Reshaping a helical minibinder against a PH domain

The starting design is a 65-residue minibinder that lays two helices against a PH domain-containing protein from Euteleostomi, possibly represented here by a single domain. All structures and binding effects below are model predictions, and experiments might show something different.

Target sequence: MCLVIHVSCLPLIQGHKRKNWKVRLFVLRSEPGYLHYYDPSKDDISPVGGFSLRSCLVSALDDNGVPSGVKGKVQGNLLKIITQFDTHYYIQAPSRQERMDWIEAIRAQS

Starting binder sequence: QSFRERLERRQREIKRQMKEIVRQMDEVARQGDSEESDRRERELLRELTRLAREYVRIEDILASQ

Backbone model:
């Protein structure tokens, strides 16, 4: 049974091709470890995307660690996830504690 | 009416509120960068997260049926 472990709405950039932060509803699930993200302004239940956390890498980043050409304000508390297929996700947390919580939760599922 | 119907109605209300929060965040983004706009954006994001958590909790209940 898939269990919901953590939920937040956070700004996201995926890879080097998308240059604007987009707020997404993230749902971290276990057994298996998956991170799904949704458009919080839409009615449908289909995720915008998602990926397995198996073998992923997650780390805190300095604000200047975002890809070049990223538009919009970075308020700090960045984290980066690299999936087993080398897809890069950049996420802003609203505080250092929430970033730590997300990193720990993701690592527990990797 | 029924338990399921009450939960579904609550989910629709939550989505309406989430859409409004997103609209307000867009307005704050247009105001430019200031300490006040940054604080308001964080407050809106926190409220959006609170609503999202309730929505997901209800979804899990409904899916278990």
């Amino acid at each position: 049974m898939c269990l919901v472990i953590h939920v937040s709405c956070l700004p996201l950039i995926q890879g080097h091709k998308r240059k604007n932060w987009k707020v997404r509803l993230f749902v971290l699930r276990s057994e298996p470890g998956y991170l799904h993200y949704y458009d919080p302004s839409k009615d449908d239940i289909s995720p915008v995307g998602g990926f397995s956390l198996r073998s992923c890498l997650v780390s805190a980043l300095d604000d200047n660690g975002v890809p070049s050409g990223v538009k919009g304000k970075v308020q700090g508390n960045l984290l980066k996830i690299i999936t087993q297929f080398d897809t890069h996700y950049y996420i802003q947390a609203p505080s250092r504690q929430e970033r730590m919580d997300w990193i720990e939760a993701i690592r527990a599922q990797s | 009416q029924s338990f399921r119907e009450r939960l579904e109605r609550r989910q629709r209300e939550i989505k309406r509120q989430m859409k409004e929060i997103v609209r307000q965040m867009d307005e704050v983004a247009r105001q430019g960068d200031s300490e006040e706009s940054d604080r308001r954006e964080r407050e809106l994001l926190r409220e959006l997260t609170r609503l999202a958590r309730e929505y997901v909790r209800i979804e899990d209940i409904l899916a278990s049926q």

On binder helix 1, K15, M18, K19 and V22 meet the target loop from P40 to D43. Helix 2 crosses the target's strands with L45, L48, T49, A52, R53 and V56, while its D38 and E41 reach target K73 and Q75. Each round makes replacements in the parent sequence, meaning the best binder so far.

Round 1. What does L45H do in helix 2?

Result: Predicted binding is greatly reduced. Binder L45 rests against target C9, P11 and V23, and with histidine there the binder cannot be reliably placed. A polar ring probably suits this nonpolar patch poorly.

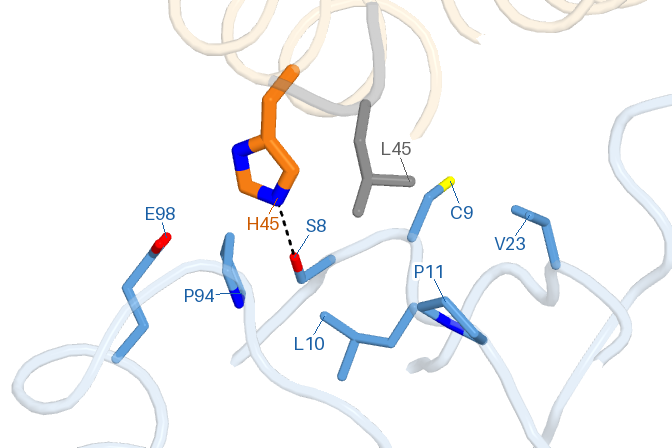
L45H near target C9, P11 and V23, with the old side chain in gray, the new one in orange and target residues in blue. Each close-up shows one of several predicted models, with close polar atoms joined by dashes; only those that persist from model to model count as bonds in the text.

Round 2. How does K15H/D38P, with a replacement in each helix, compare?

Result: It ranks far lower. In the parent sequence, K15 hydrogen bonds to the backbone of target K42 and D38 forms a salt bridge with target K73. The variant has no dependable binding arrangement. Proline may disturb helix 2, but neither replacement is tested alone.

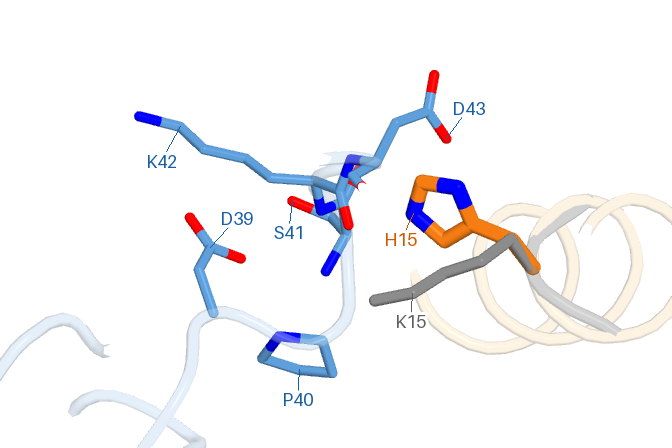
K15H beside target K42 and D43, with the variant superimposed on the earlier design's pose.

Round 3. What about K15G/D38Q at the same positions?

Result: This pair also ranks far worse, and how it would dock is uncertain. Glycine removes the side chain that reaches target K42 and may loosen helix 1, while glutamine lacks the charge that pairs with target K73. This round cannot separate those effects.

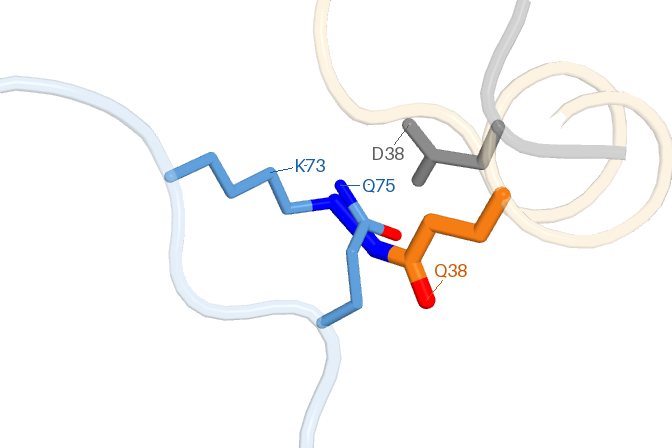
D38Q with target K73 and Q75.

Round 4. What follows from A52M in helix 2?

Result: It is predicted to weaken binding sharply. Binder A52 sits against target L25, and the methionine variant yields no trustworthy complex. The helix probably lies too close to the strand here to admit a long side chain.

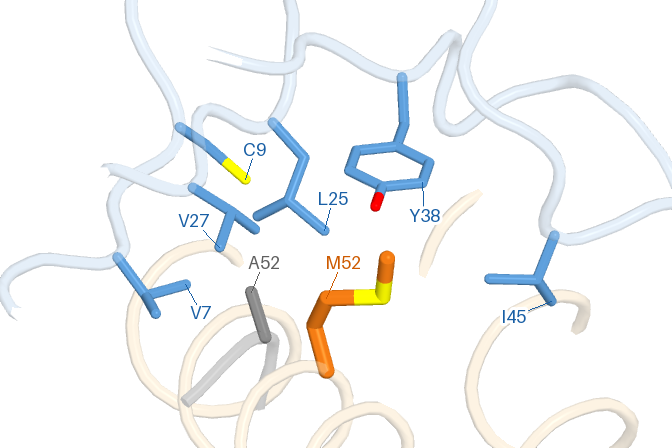
A52M among target V7, L25, V27 and Y38.

Round 5. How does R46Y/Y55F fare in helix 2?

Result: Predicted binding is improved, and both replacements enter the parent sequence. Binder R46 has no consistent partner, whereas Y46 lies against target P94. Binder Y55 only grazes target I45, and F55 makes no lasting contact in this model. Aromatic rings pack well on proline, so Y46 is a plausible contributor, though the gain belongs to the pair.

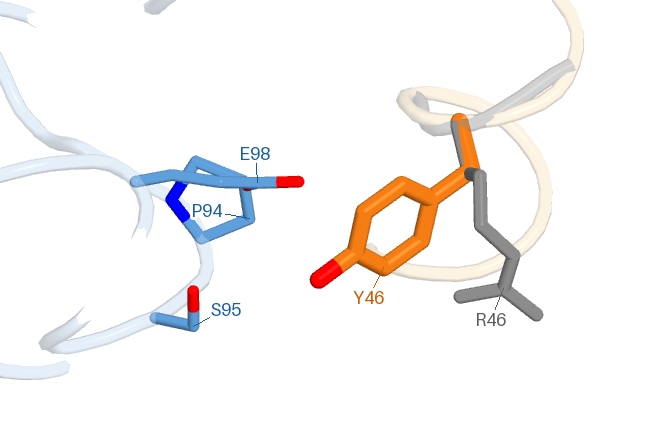
R46Y beside target P94, S95 and E98.

Round 6. What happens with T49M/A52F, about a helical turn apart?

Result: The design ranks far lower. Binder T49 touches target S8 and hydrogen bonds to the backbone of target C9, but M49 meets target Y38 instead. Binder F52 spreads over target V23, R24, L25 and P40. The whole binder shifts: its L48 gains target L25, while its K15 loses target K42 and D43 and its M18 loses target P40. The added bulk seems to pry helix 1 from its loop.

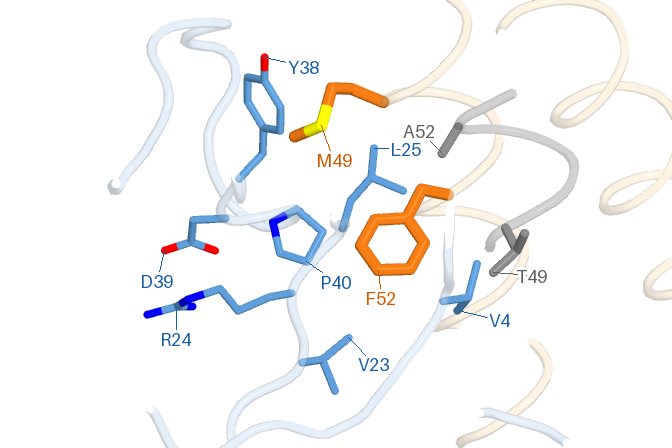
T49M/A52F with target V23, R24, L25, Y38 and P40.

Round 7. What is the effect of K15L/V22N in helix 1?

Result: The pair is expected to hurt badly, and no clear docking emerges. Leucine cannot make the side-chain hydrogen bond from binder K15 to target K42, and asparagine puts a polar group where binder V22 covers target P40 and S41. Either could be responsible.

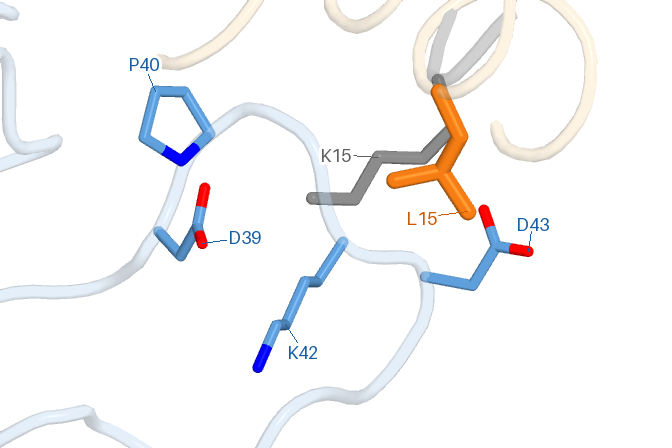
K15L near target K42 and D43, with the variant overlaid on the earlier design's pose.

Round 8. How does the charge reversal K19E in helix 1 rank?

Result: Far worse than the parent sequence. Binder K19 lies on target S41 and forms a salt bridge with target D43, while the variant finds no reliable position. Glutamate probably turns that attraction into repulsion, a harsher change than simply removing the charge.

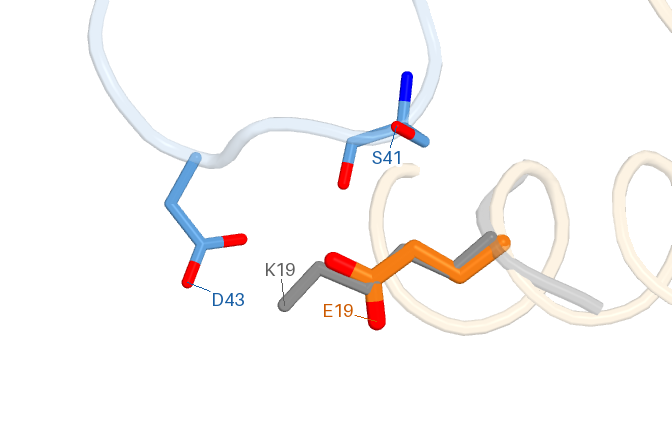
K19E beside target S41 and D43, with the variant placed on the earlier design's pose.

Round 9. What does R53N do in helix 2?

Result: Predicted binding is reduced. Like R53, binder N53 contacts target V7 and hydrogen bonds to its backbone, but the hydrogen bond to target S8 is gone. Asparagine may be too short to lie comfortably along this strand.

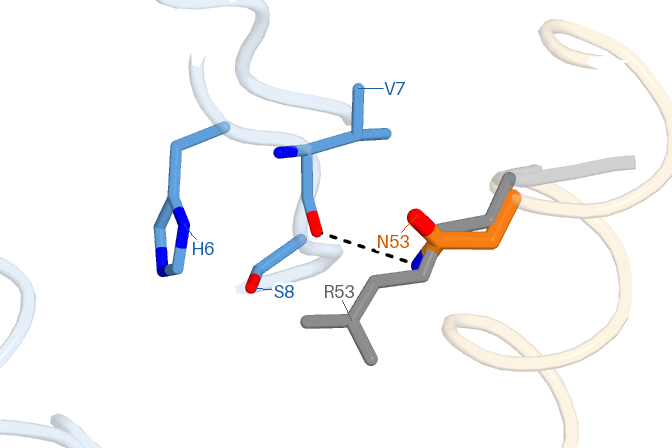
R53N alongside target H6, V7 and S8.

Round 10. And R53Q/D60M, also in helix 2?

Result: Predicted binding is essentially unchanged, and the parent sequence stays. Binder Q53 likewise keeps the contacts with target V7 and loses the bond to target S8, while M60 settles against target V4, which D60 only brushes. Glutamine may fit better than asparagine, or methionine may offset a loss.

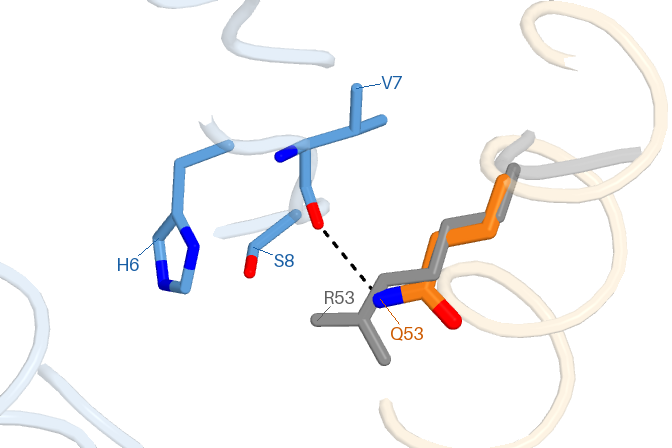
R53Q alongside target H6, V7 and S8.

Round 11. Where does L48Y/D60G leave the design?

Result: It ranks far lower, with no convincing placement on the target. Binder L48 fits against target C9 and P40, where tyrosine may be too large. Binder D60 hardly reaches target V4, but glycine could destabilize helix 2, so the cause remains open.

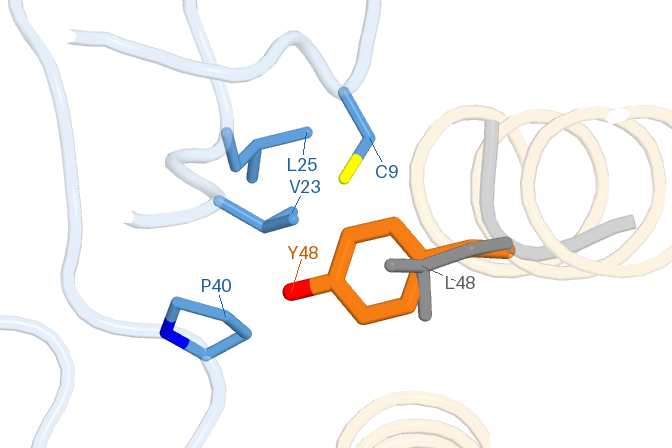
L48Y among target C9, V23, L25 and P40.

Round 12. What comes of V56W, toward the end of helix 2?

Result: It is predicted to weaken binding. Binder V56 covers target V4 and V7, whereas W56 keeps V7 and trades V4 for target V27 and Y38. Binder K15 also loses touch with target D43, suggesting that the large ring alters how the helices sit.

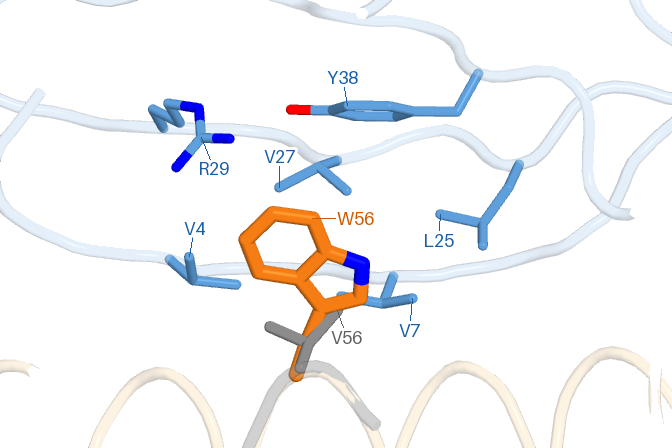
V56W with target V4, V7, V27 and Y38.

Round 13. How does E41W, earlier in the same helix, compare?

Result: It ranks higher and joins the parent sequence. Binder E41, which by this stage forms a salt bridge with target K73, gives way to a ring lying against target P11, V23 and Q75. Covering this partly nonpolar surface appears to be worth more than the charge pair.

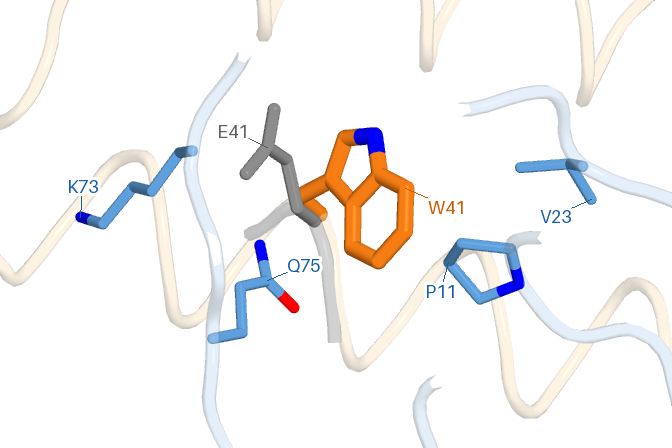
E41W near target P11, V23, K73 and Q75.

Round 14. What does K19I do in helix 1?

Result: The ranking is about the same, and the replacement is not kept. Binder I19 still touches target S41 but has no salt bridge to target D43. That bridge therefore looks dispensable in this parent sequence, which supports repulsion as the explanation for K19E.

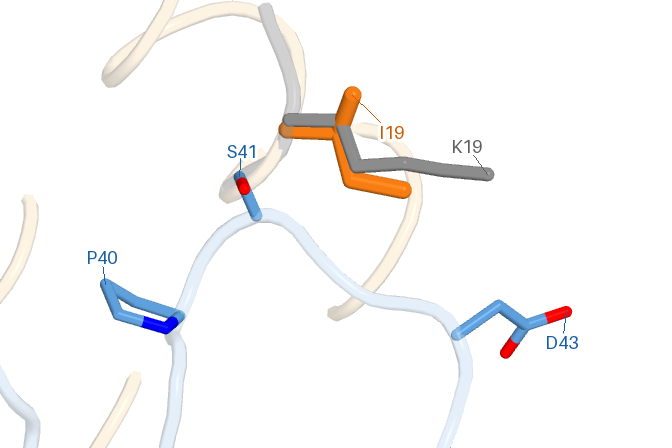
K19I beside target P40, S41 and D43.

Round 15. How does M18Y/Y46Q, spanning both helices, fare?

Result: Predicted binding is greatly reduced. Binder Y46 in the parent sequence lies against target P94 and E98 and hydrogen bonds to E98, whereas Q46 only skims P94. Binder Y18 retains methionine's contact with target P40, but binder V22 loses P40 and binder D38 loses its packing against target K73. Both the missing ring at 46 and crowding at 18 could contribute.

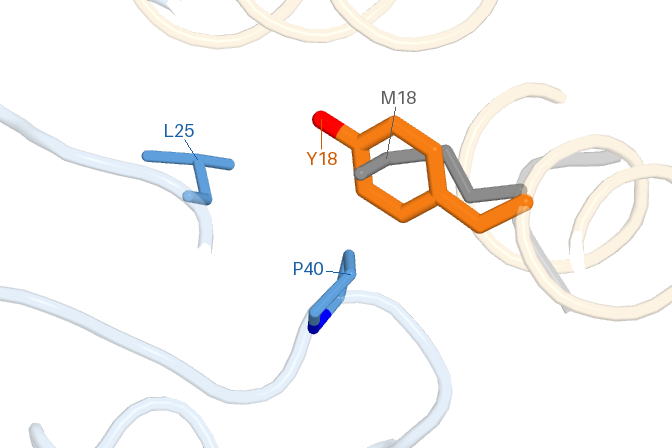
M18Y with target L25 and P40.

Round 16. What is the effect of Q1P/D38Q, at the binder's N terminus and in helix 2?

Result: Predicted binding is about unchanged, so the parent sequence stands. Binder position 1 has no regular target contact as either residue. Binder Q38 gives up the packing and salt bridge with target K73 and just brushes target Q75. This tolerance points toward K15G as the trouble in round 3, although the parent sequence has changed since then.

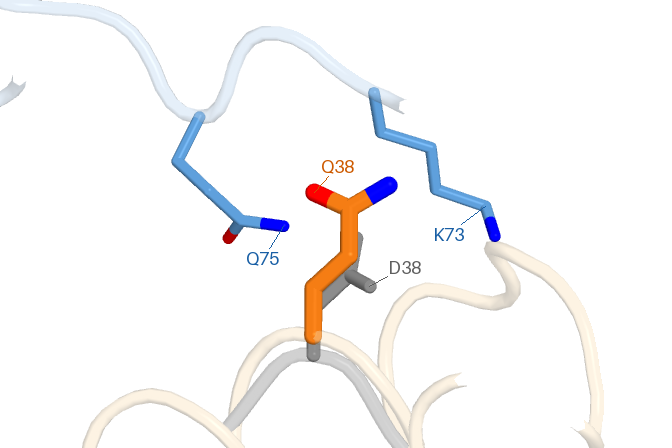
D38Q near target K73 and Q75.

The best design overall comes from round 13 and carries E41W/R46Y/Y55F. It ranks far better than the starting design, and its interface is predicted with confidence.

Final binder sequence: QSFRERLERRQREIKRQMKEIVRQMDEVARQGDSEESDRRWRELLYELTRLAREFVRIEDILASQ

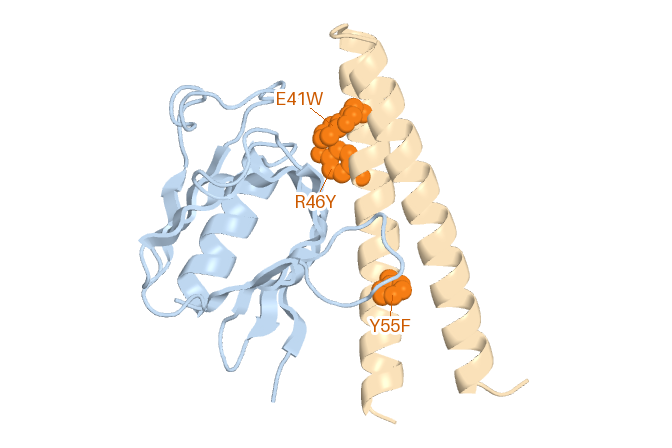
The whole final complex, with the target in pale blue, the binder in pale orange and the E41W/R46Y/Y55F side chains as orange spheres.

Against this target, the predictions favor a closely fitted helix 2 with modest side chains at its center: L45 and L48 around target C9, T49 bonding to the C9 backbone, a small A52 against target L25, and V56 on target V4 and V7. Aromatic rings suit the edge of that patch, with W41 over target P11, V23 and Q75, and Y46 at target P94 and E98. Binder F55, which arrives together with Y46, rests on target I45 in the final model. Binder position 53 appears to prefer a long hydrogen-bond donor beside target V7.

On helix 1, the predictions favor keeping K15, M18 and V22 against the target loop, though each is replaced only as part of a pair. The salt bridges from binder K19 and D38 seem optional in the final design. The changes to avoid are histidine at binder position 45, a negative charge at 19, and extra bulk at 52 or 56. Paired replacements also advise caution with larger residues at 18, 48 and 49, and with glycine or proline inside the helices.